Researcher: The target is the ribonuclease VapC from Treponema: MGTFLMLYLCDTCILIDYLRGKLEAQQKLQQDREQGLGMSSVTYMELMVGALNKREAGIIKKAFSDFEIVEISETISIKAKHLIEKYTKSHGLLIPDALIASTALELGLPLYTTNIKDFRFITDLILA

The starting binder is a nanobody: EVQLVESGGGLVQAGGSLRLSCVASGITALLLFIAWYRQPPGNERDWVATIFSGEPDYADSVKGRFTVSRDNAKNTLYLQMNSLEPEDTATYYCWDVIEQIWGQGTLVTVSS

Co-folded model of the target and the binder:
Amino acid sequence: MGTFLMLYLCDTCILIDYLRGKLEAQQKLQQDREQGLGMSSVTYMELMVGALNKREAGIIKKAFSDFEIVEISETISIKAKHLIEKYTKSHGLLIPDALIASTALELGLPLYTTNIKDFRFITDLILA
Amino acid sequence: EVQLVESGGGLVQAGGSLRLSCVASGITALLLFIAWYRQPPGNERDWVATIFSGEPDYADSVKGRFTVSRDNAKNTLYLQMNSLEPEDTATYYCWDVIEQIWGQGTLVTVSS
């Protein structure tokens, strides 16, 4: 666990809404980012994959350069395996979401997402 | 250093059309992450439309009536507004999502 004070972890959908200029995401992230915000490396990779080209990817990388990118540790990987075993057949939990949720759980951070239904069944996960 | 200038606003009767322009100066990459907003009289600014990664997205209230487009050679974003309603009356702004900069706005008034 790092020494950073992160207020919450941002799911991919939130950062995409921010980049689209959606009012709610814009207001919340601008209000909170000085307190320290983070994203999983899974979210970072999803943003890079979703970018149209290298120029766009570079702009996105710079736009979130003040966000902490949390790597997938061994313990996060193990938690994600357990979440998949528990929830993939009952709730359709997908691998990216399991890794993102496991990151939030490992750090004891709330997860900020608009996809509440994809996460709310996960025990002990706090949604921001 | 970055400047956004909106134009094309005016008075139009309900059912009419207007095309707004947003000209960006400075950094051409800004055309990729510029959103259209509007502020109705006495209300807060609301998101209207964005082109993001070449894909347009619209608020529900304007879908099917408004079209956002981009002309990179002119560093200009357009908002084509058709079938205007009195509820569309507002000052329309460009918002640079990356630099967090607003344009000065252009007033659209739709009369019944």

What does the site look like?

Modeller: Every structure and binding outcome here is predicted, not measured. Numbering runs sequentially along each chain, not by an antibody scheme. The site spans helices and loops around target residues 16–30 and 50–63. Binder F33 lies against target L19, E56, I59 and I60. Binder Y37, W47 and T50 hydrogen-bond to the target backbone between R20 and L23, binder D57 forms a salt bridge with target K22, and CDR3 reaches target Y18, L19, Q26, Q30 and I59.

Researcher: The first round is T28G. Is binding up, down or flat?

Modeller: Up, as predicted, so T28G becomes the current lead. Neither residue at this CDR1 position keeps a steady hold on the target, and binder Y37 loses its packing against target L23. The contacts don't explain the gain.

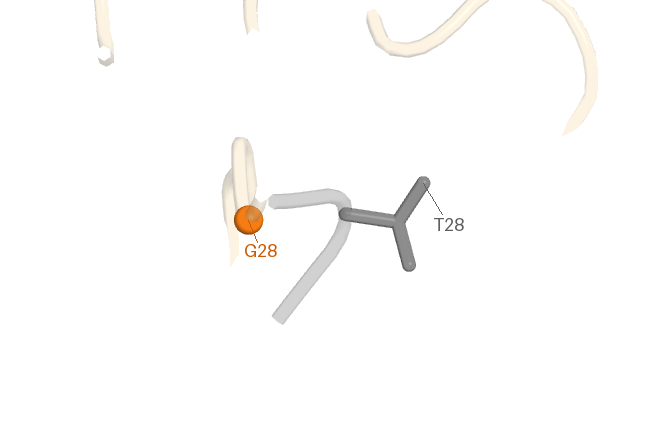
T28G, with the old binder laid onto the new pose, old side chain gray and new orange; target residues, blue in close-ups, are too distant to appear. The close-ups each come from a single predicted structure, whose polar contacts are dashed; the text follows the consensus of the predictions, so the two can differ.

Researcher: Should I98F go into affinity maturation?

Modeller: No, it is predicted to undermine binding severely. Binder I98, in CDR3, rests against target I59, but with phenylalanine the complex cannot be placed reliably. A rigid ring may not fit where the branched chain does.

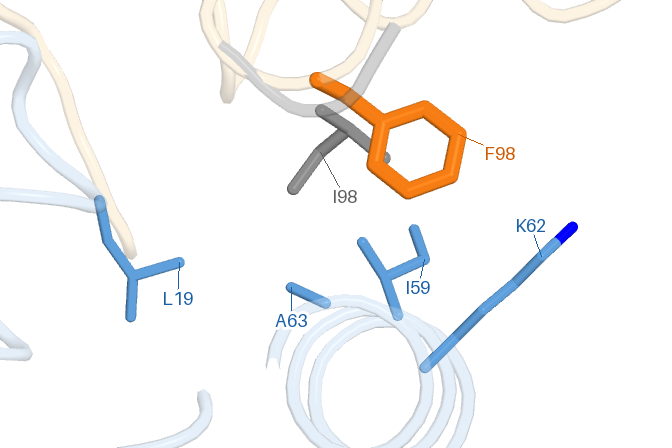
I98F with target L19, I59, K62 and A63.

Researcher: Is S53Y an improvement on the current lead?

Modeller: No, a predicted step backward. Binder S53, in CDR2, hydrogen-bonds to target E56 and the G50 backbone. Tyrosine instead bonds to the target L47 backbone and lies against G50, A51 and I60. Despite some added packing elsewhere, binder W47 and Q100 lose hydrogen bonds to target R20 and Q26, suggesting that the ring shifts the binder.

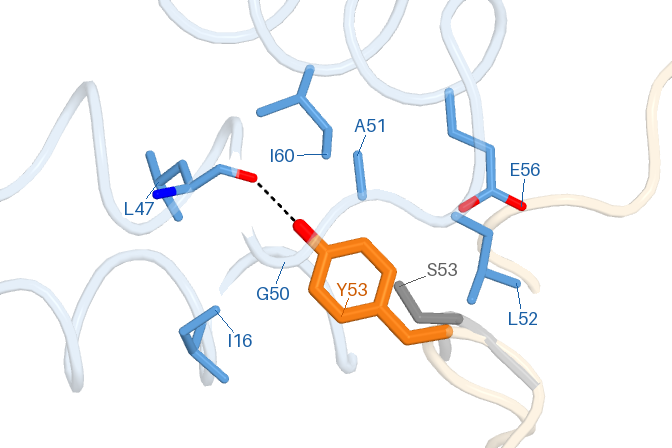
S53Y with target L47, G50, A51, E56 and I60 among the residues drawn.

Researcher: Does S53F improve binding, or is it a liability?

Modeller: A major liability in the prediction. No dependable binding arrangement emerges. Phenylalanine probably brings the same crowding as tyrosine, without a hydroxyl to offer a replacement hydrogen bond.

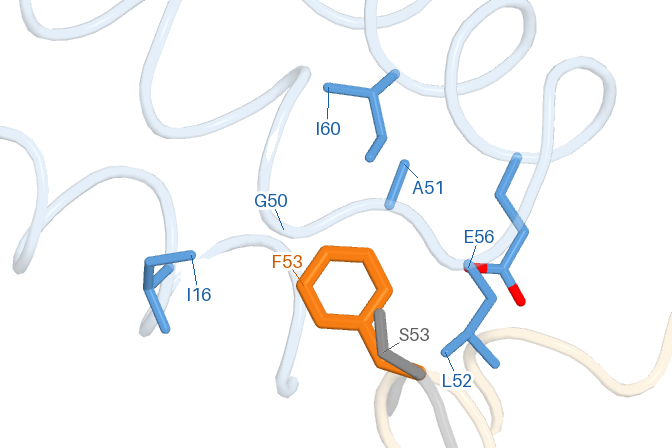
S53F with target I16, G50, A51, L52, E56 and I60.

Researcher: Would Q100W raise or lower binding?

Modeller: Most likely lower it, by a lot. Binder Q100, in CDR3, hydrogen-bonds to target Q26 and Q30, and with tryptophan the docking becomes uncertain. A flexible amide that both donates and accepts hydrogen bonds seems to suit these glutamines better than a bulky indole.

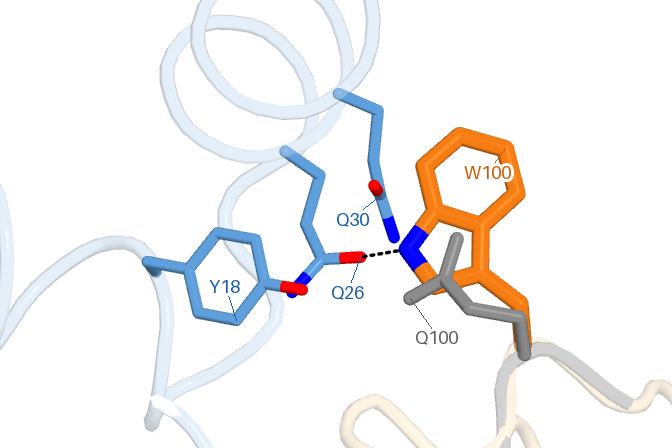
Q100W with target Y18, Q26 and Q30.

Researcher: Is the effect of L30N on affinity positive, negative or null?

Modeller: Predicted positive, and it joins the current lead. Leucine and asparagine at this CDR1 position both just graze target R55 and I59, while binder Y37 regains its packing against target L23. A polar residue may suit this exposed edge, though the contacts say little.

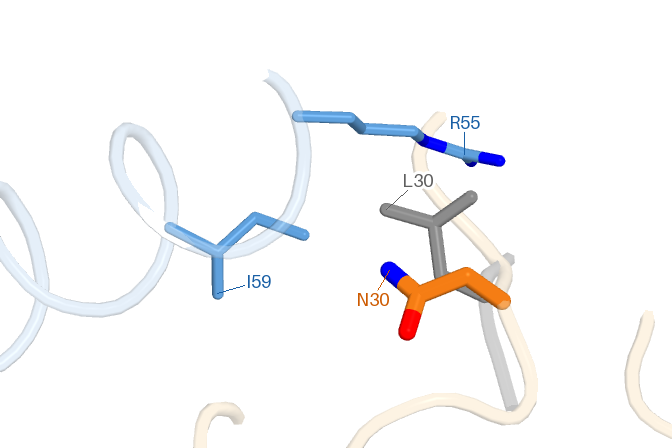
L30N with target R55 and I59.

Researcher: Next is F33Y/T50Q. Up, down or flat?

Modeller: Far down, by prediction. In the current lead, binder F33 in CDR1 covers target L19, E56, I59 and I60, while T50 in CDR2 touches target R20 and bonds to its backbone. The variant finds no trustworthy fit. Both substitutions add size and polarity, and neither can be singled out.

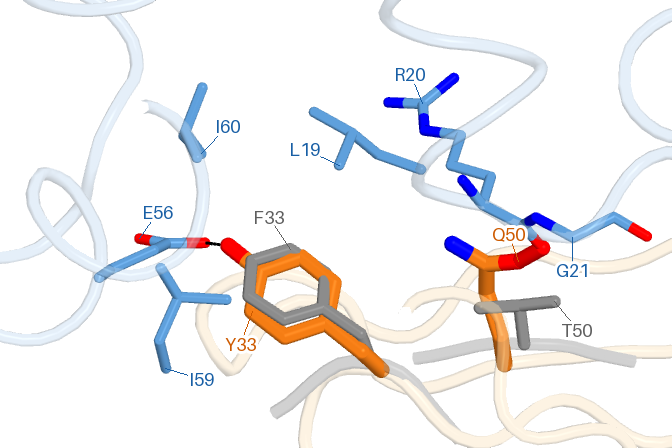
F33Y/T50Q with target L19, R20, G21, E56, I59 and I60.

Researcher: Is F33S worth taking into maturation?

Modeller: No, it is expected to weaken binding. Serine keeps none of the ring's contacts. Binder N30 and F52 pick up target I59 and I60, and the S53 backbone bonds to target E56, but binder Y37 and V97 lose packing against target L23 and Y18. The neighbours apparently cannot replace the ring on this largely hydrophobic patch.

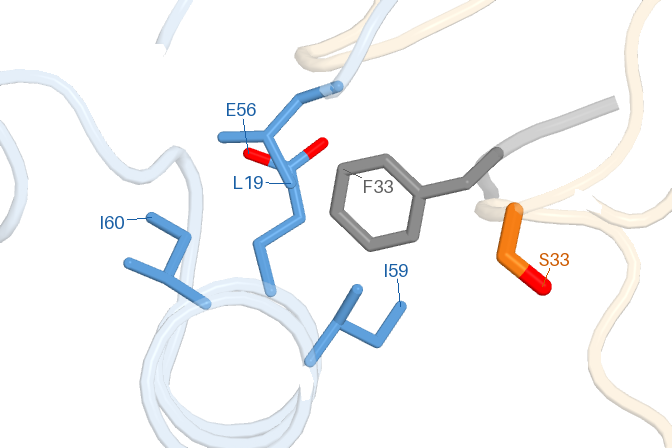
F33S with target L19, E56, I59 and I60.

Researcher: Would L32G improve on the current lead?

Modeller: Yes, a predicted improvement, and it is kept. Binder L32 leans on target R55, and glycine gives that up. Binder N30 now settles against target I59, while T50 loses its hydrogen bond to the target R20 backbone. Removing the side chain may let CDR1 sit more comfortably.

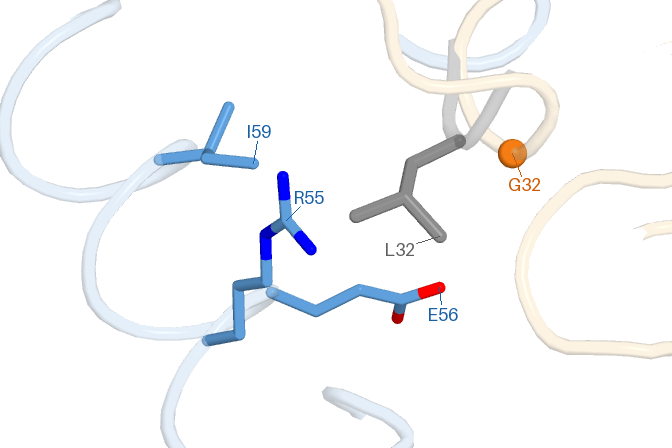
L32G with target R55, E56 and I59.

Researcher: Is T50E a help or a liability?

Modeller: A serious predicted liability. Binder T50 still rests against target R20, so glutamate might seem to offer a salt bridge, yet no reliable complex forms in the model. A longer, charged side chain may be hard to accommodate so near the target backbone.

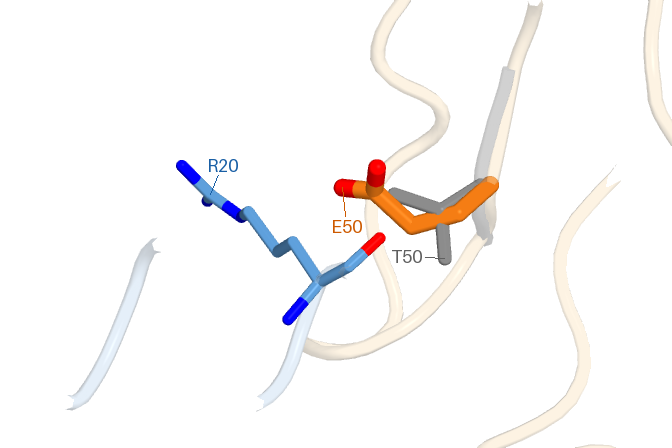
T50E laid onto the earlier design's pose, with target R20.

Researcher: Would G28N raise or lower binding?

Modeller: Neither; binding is likely about unchanged, and glycine stays. Asparagine makes no lasting target contact either, so the earlier gain at this position doesn't appear to require glycine specifically.

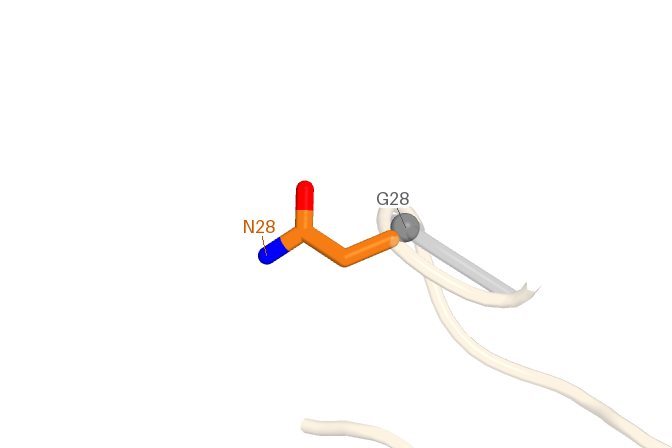
G28N, with no target residue near enough to draw.

Researcher: Is T50Y positive, negative or null?

Modeller: Strongly negative in the prediction. Tyrosine keeps the contact with target R20 and adds a hydrogen bond to the L19 backbone, and binder A29 and V97 gain contacts with target R55 and G21. But framework Y37 loses its packing on target G21 and L23 and its bond to the L23 backbone. The larger residue seems to disturb that neighbouring grip.

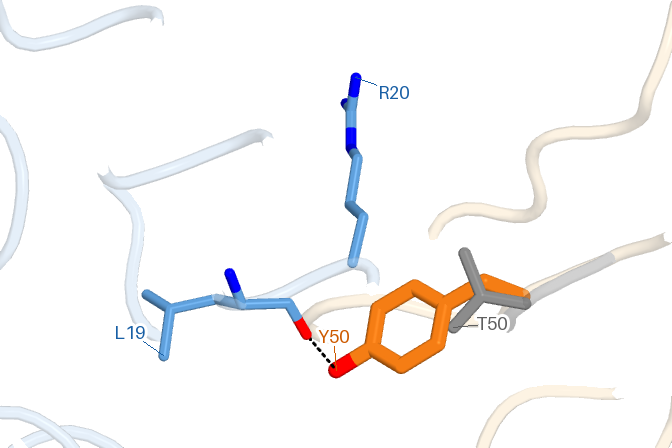
T50Y with target L19 and R20.

Researcher: And binding after F33L/A35D: up, down or flat?

Modeller: Predicted sharply down. The model cannot settle on a placement. Leucine replaces the ring covering target L19, I59 and I60, while aspartate puts a charge where binder A35 only brushes target R20 and G21. Either could be costly, and this round doesn't separate them.

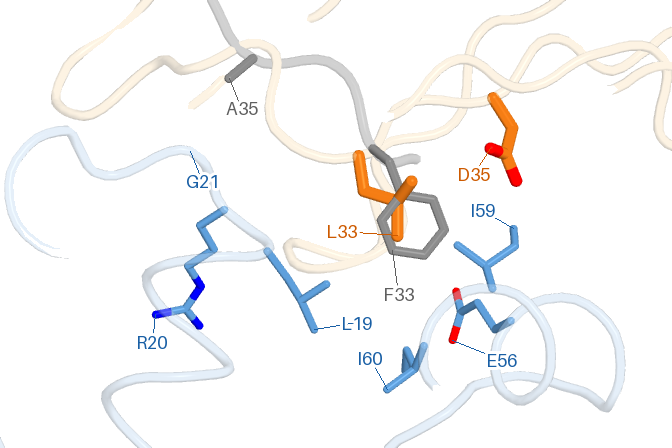
F33L/A35D with target L19, R20, G21, E56, I59 and I60.

Researcher: Should L31V/V97T go into maturation?

Modeller: Yes, the pair is predicted to boost binding, and both enter the current lead. Binder position 31 has no steady target contact before or after. In CDR3, V97 lies against target Y18 and L19. The similarly shaped threonine touches L19 and G21, hydrogen-bonds to the L19 backbone, and uses its own backbone to bond to Q26.

Elsewhere, framework R70 gains a salt bridge with target E56, binder S53 switches its hydrogen bond from E56 to the G50 backbone, I98 meets target A63, and Y37 loses packing on target G21. The new hydroxyl is a plausible contributor, but neither substitution is tested alone.

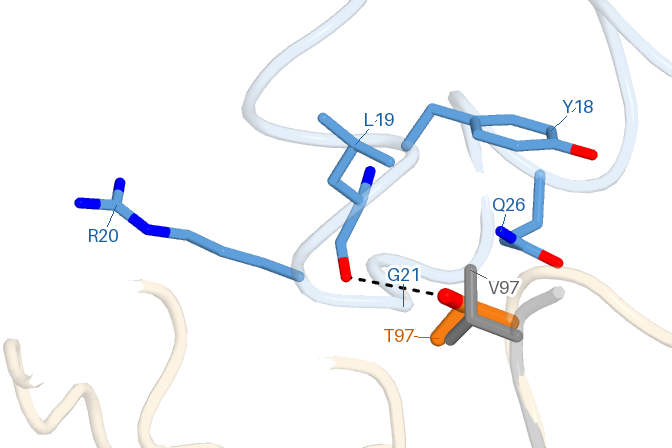
V97T with target Y18, L19, R20, G21 and Q26.

Researcher: Does F33V beat the current lead?

Modeller: No, it is a predicted setback. Valine only skims target L19 and I59. Binder R70 loses its salt bridge with target E56, although S53 bonds to E56 again. Together with the serine result, this suggests that the patch needs the ring's reach as well as its hydrophobicity.

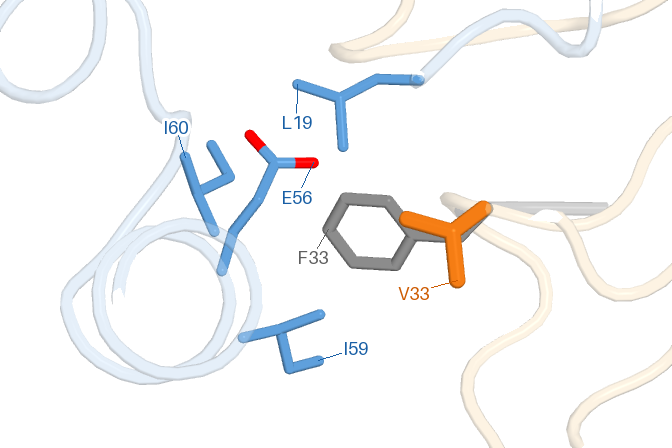
F33V with target L19, E56, I59 and I60.

Researcher: On this newer lead, does T50Y help or hurt?

Modeller: It is predicted to hurt badly. Where threonine simply touches target R20, tyrosine hydrogen-bonds to it and also reaches K22. However, binder W47 loses its bond to the target R20 backbone, and D57 its salt bridge with K22. Again, tyrosine appears to gain contacts at its neighbours' expense.

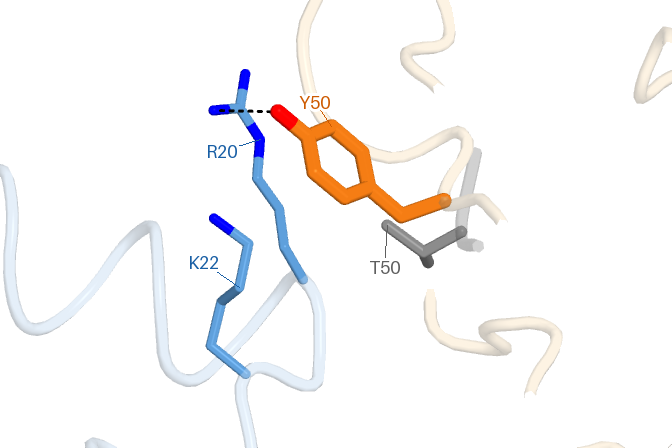
T50Y with target R20 and K22.

Researcher: Would S53G raise or lower binding?

Modeller: Probably neither, so serine stays. Glycine gives up the hydrogen bond to the target G50 backbone and sits only loosely beside G50, L52 and E56. Given the aromatic results, smallness seems to matter more here than that bond.

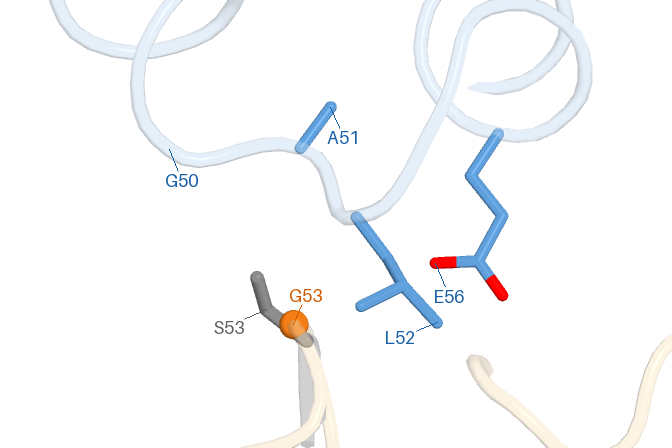
S53G with target G50, A51, L52 and E56.

Researcher: With the current lead as background, is I98F positive, negative or null?

Modeller: Heavily negative, as modelled. Isoleucine touches target A63, while phenylalanine reaches Y18, L19 and I59 as well. The added contacts don't explain the drop, but the ring fares poorly in both backgrounds.

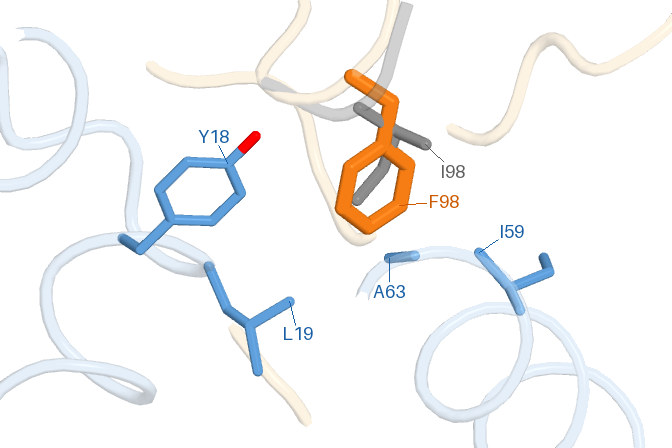
I98F with target Y18, L19, I59 and A63.

Researcher: Which design is best overall?

Modeller: T28G/L30N/L31V/L32G/V97T, which has a confidently modelled interface and is predicted to bind far better than the start: EVQLVESGGGLVQAGGSLRLSCVASGIGANVGFIAWYRQPPGNERDWVATIFSGEPDYADSVKGRFTVSRDNAKNTLYLQMNSLEPEDTATYYCWDTIEQIWGQGTLVTVSS

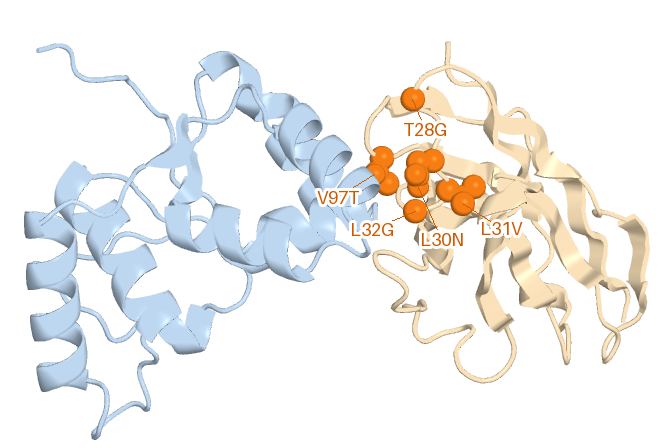
The whole final complex, target pale blue and binder pale orange, with side chains that differ from the start as orange spheres.

Researcher: What does this target want from a binder?

Modeller: The predictions favor phenylalanine at binder position 33, covering target L19, I59 and I60 alongside F52. They favor compact threonine at 50, leaving Y37, W47 and D57 free to grip the target from R20 to L23, and serine or glycine at 53. In CDR3, they favor isoleucine at 98 and glutamine at 100, with W95 and Q100 engaging target Q26. Threonine at 97, bonded to the target backbone, and the salt bridge from binder R70 to target E56 accompany the best design, though their separate worth is unknown. At the CDR1 edge, small or polar residues do well at 28, 30 and 32.

The predictions argue against shrinking F33, putting glutamate at 50, or introducing aromatic rings at 50, 53, 98 or 100, even where a ring makes more contacts of its own.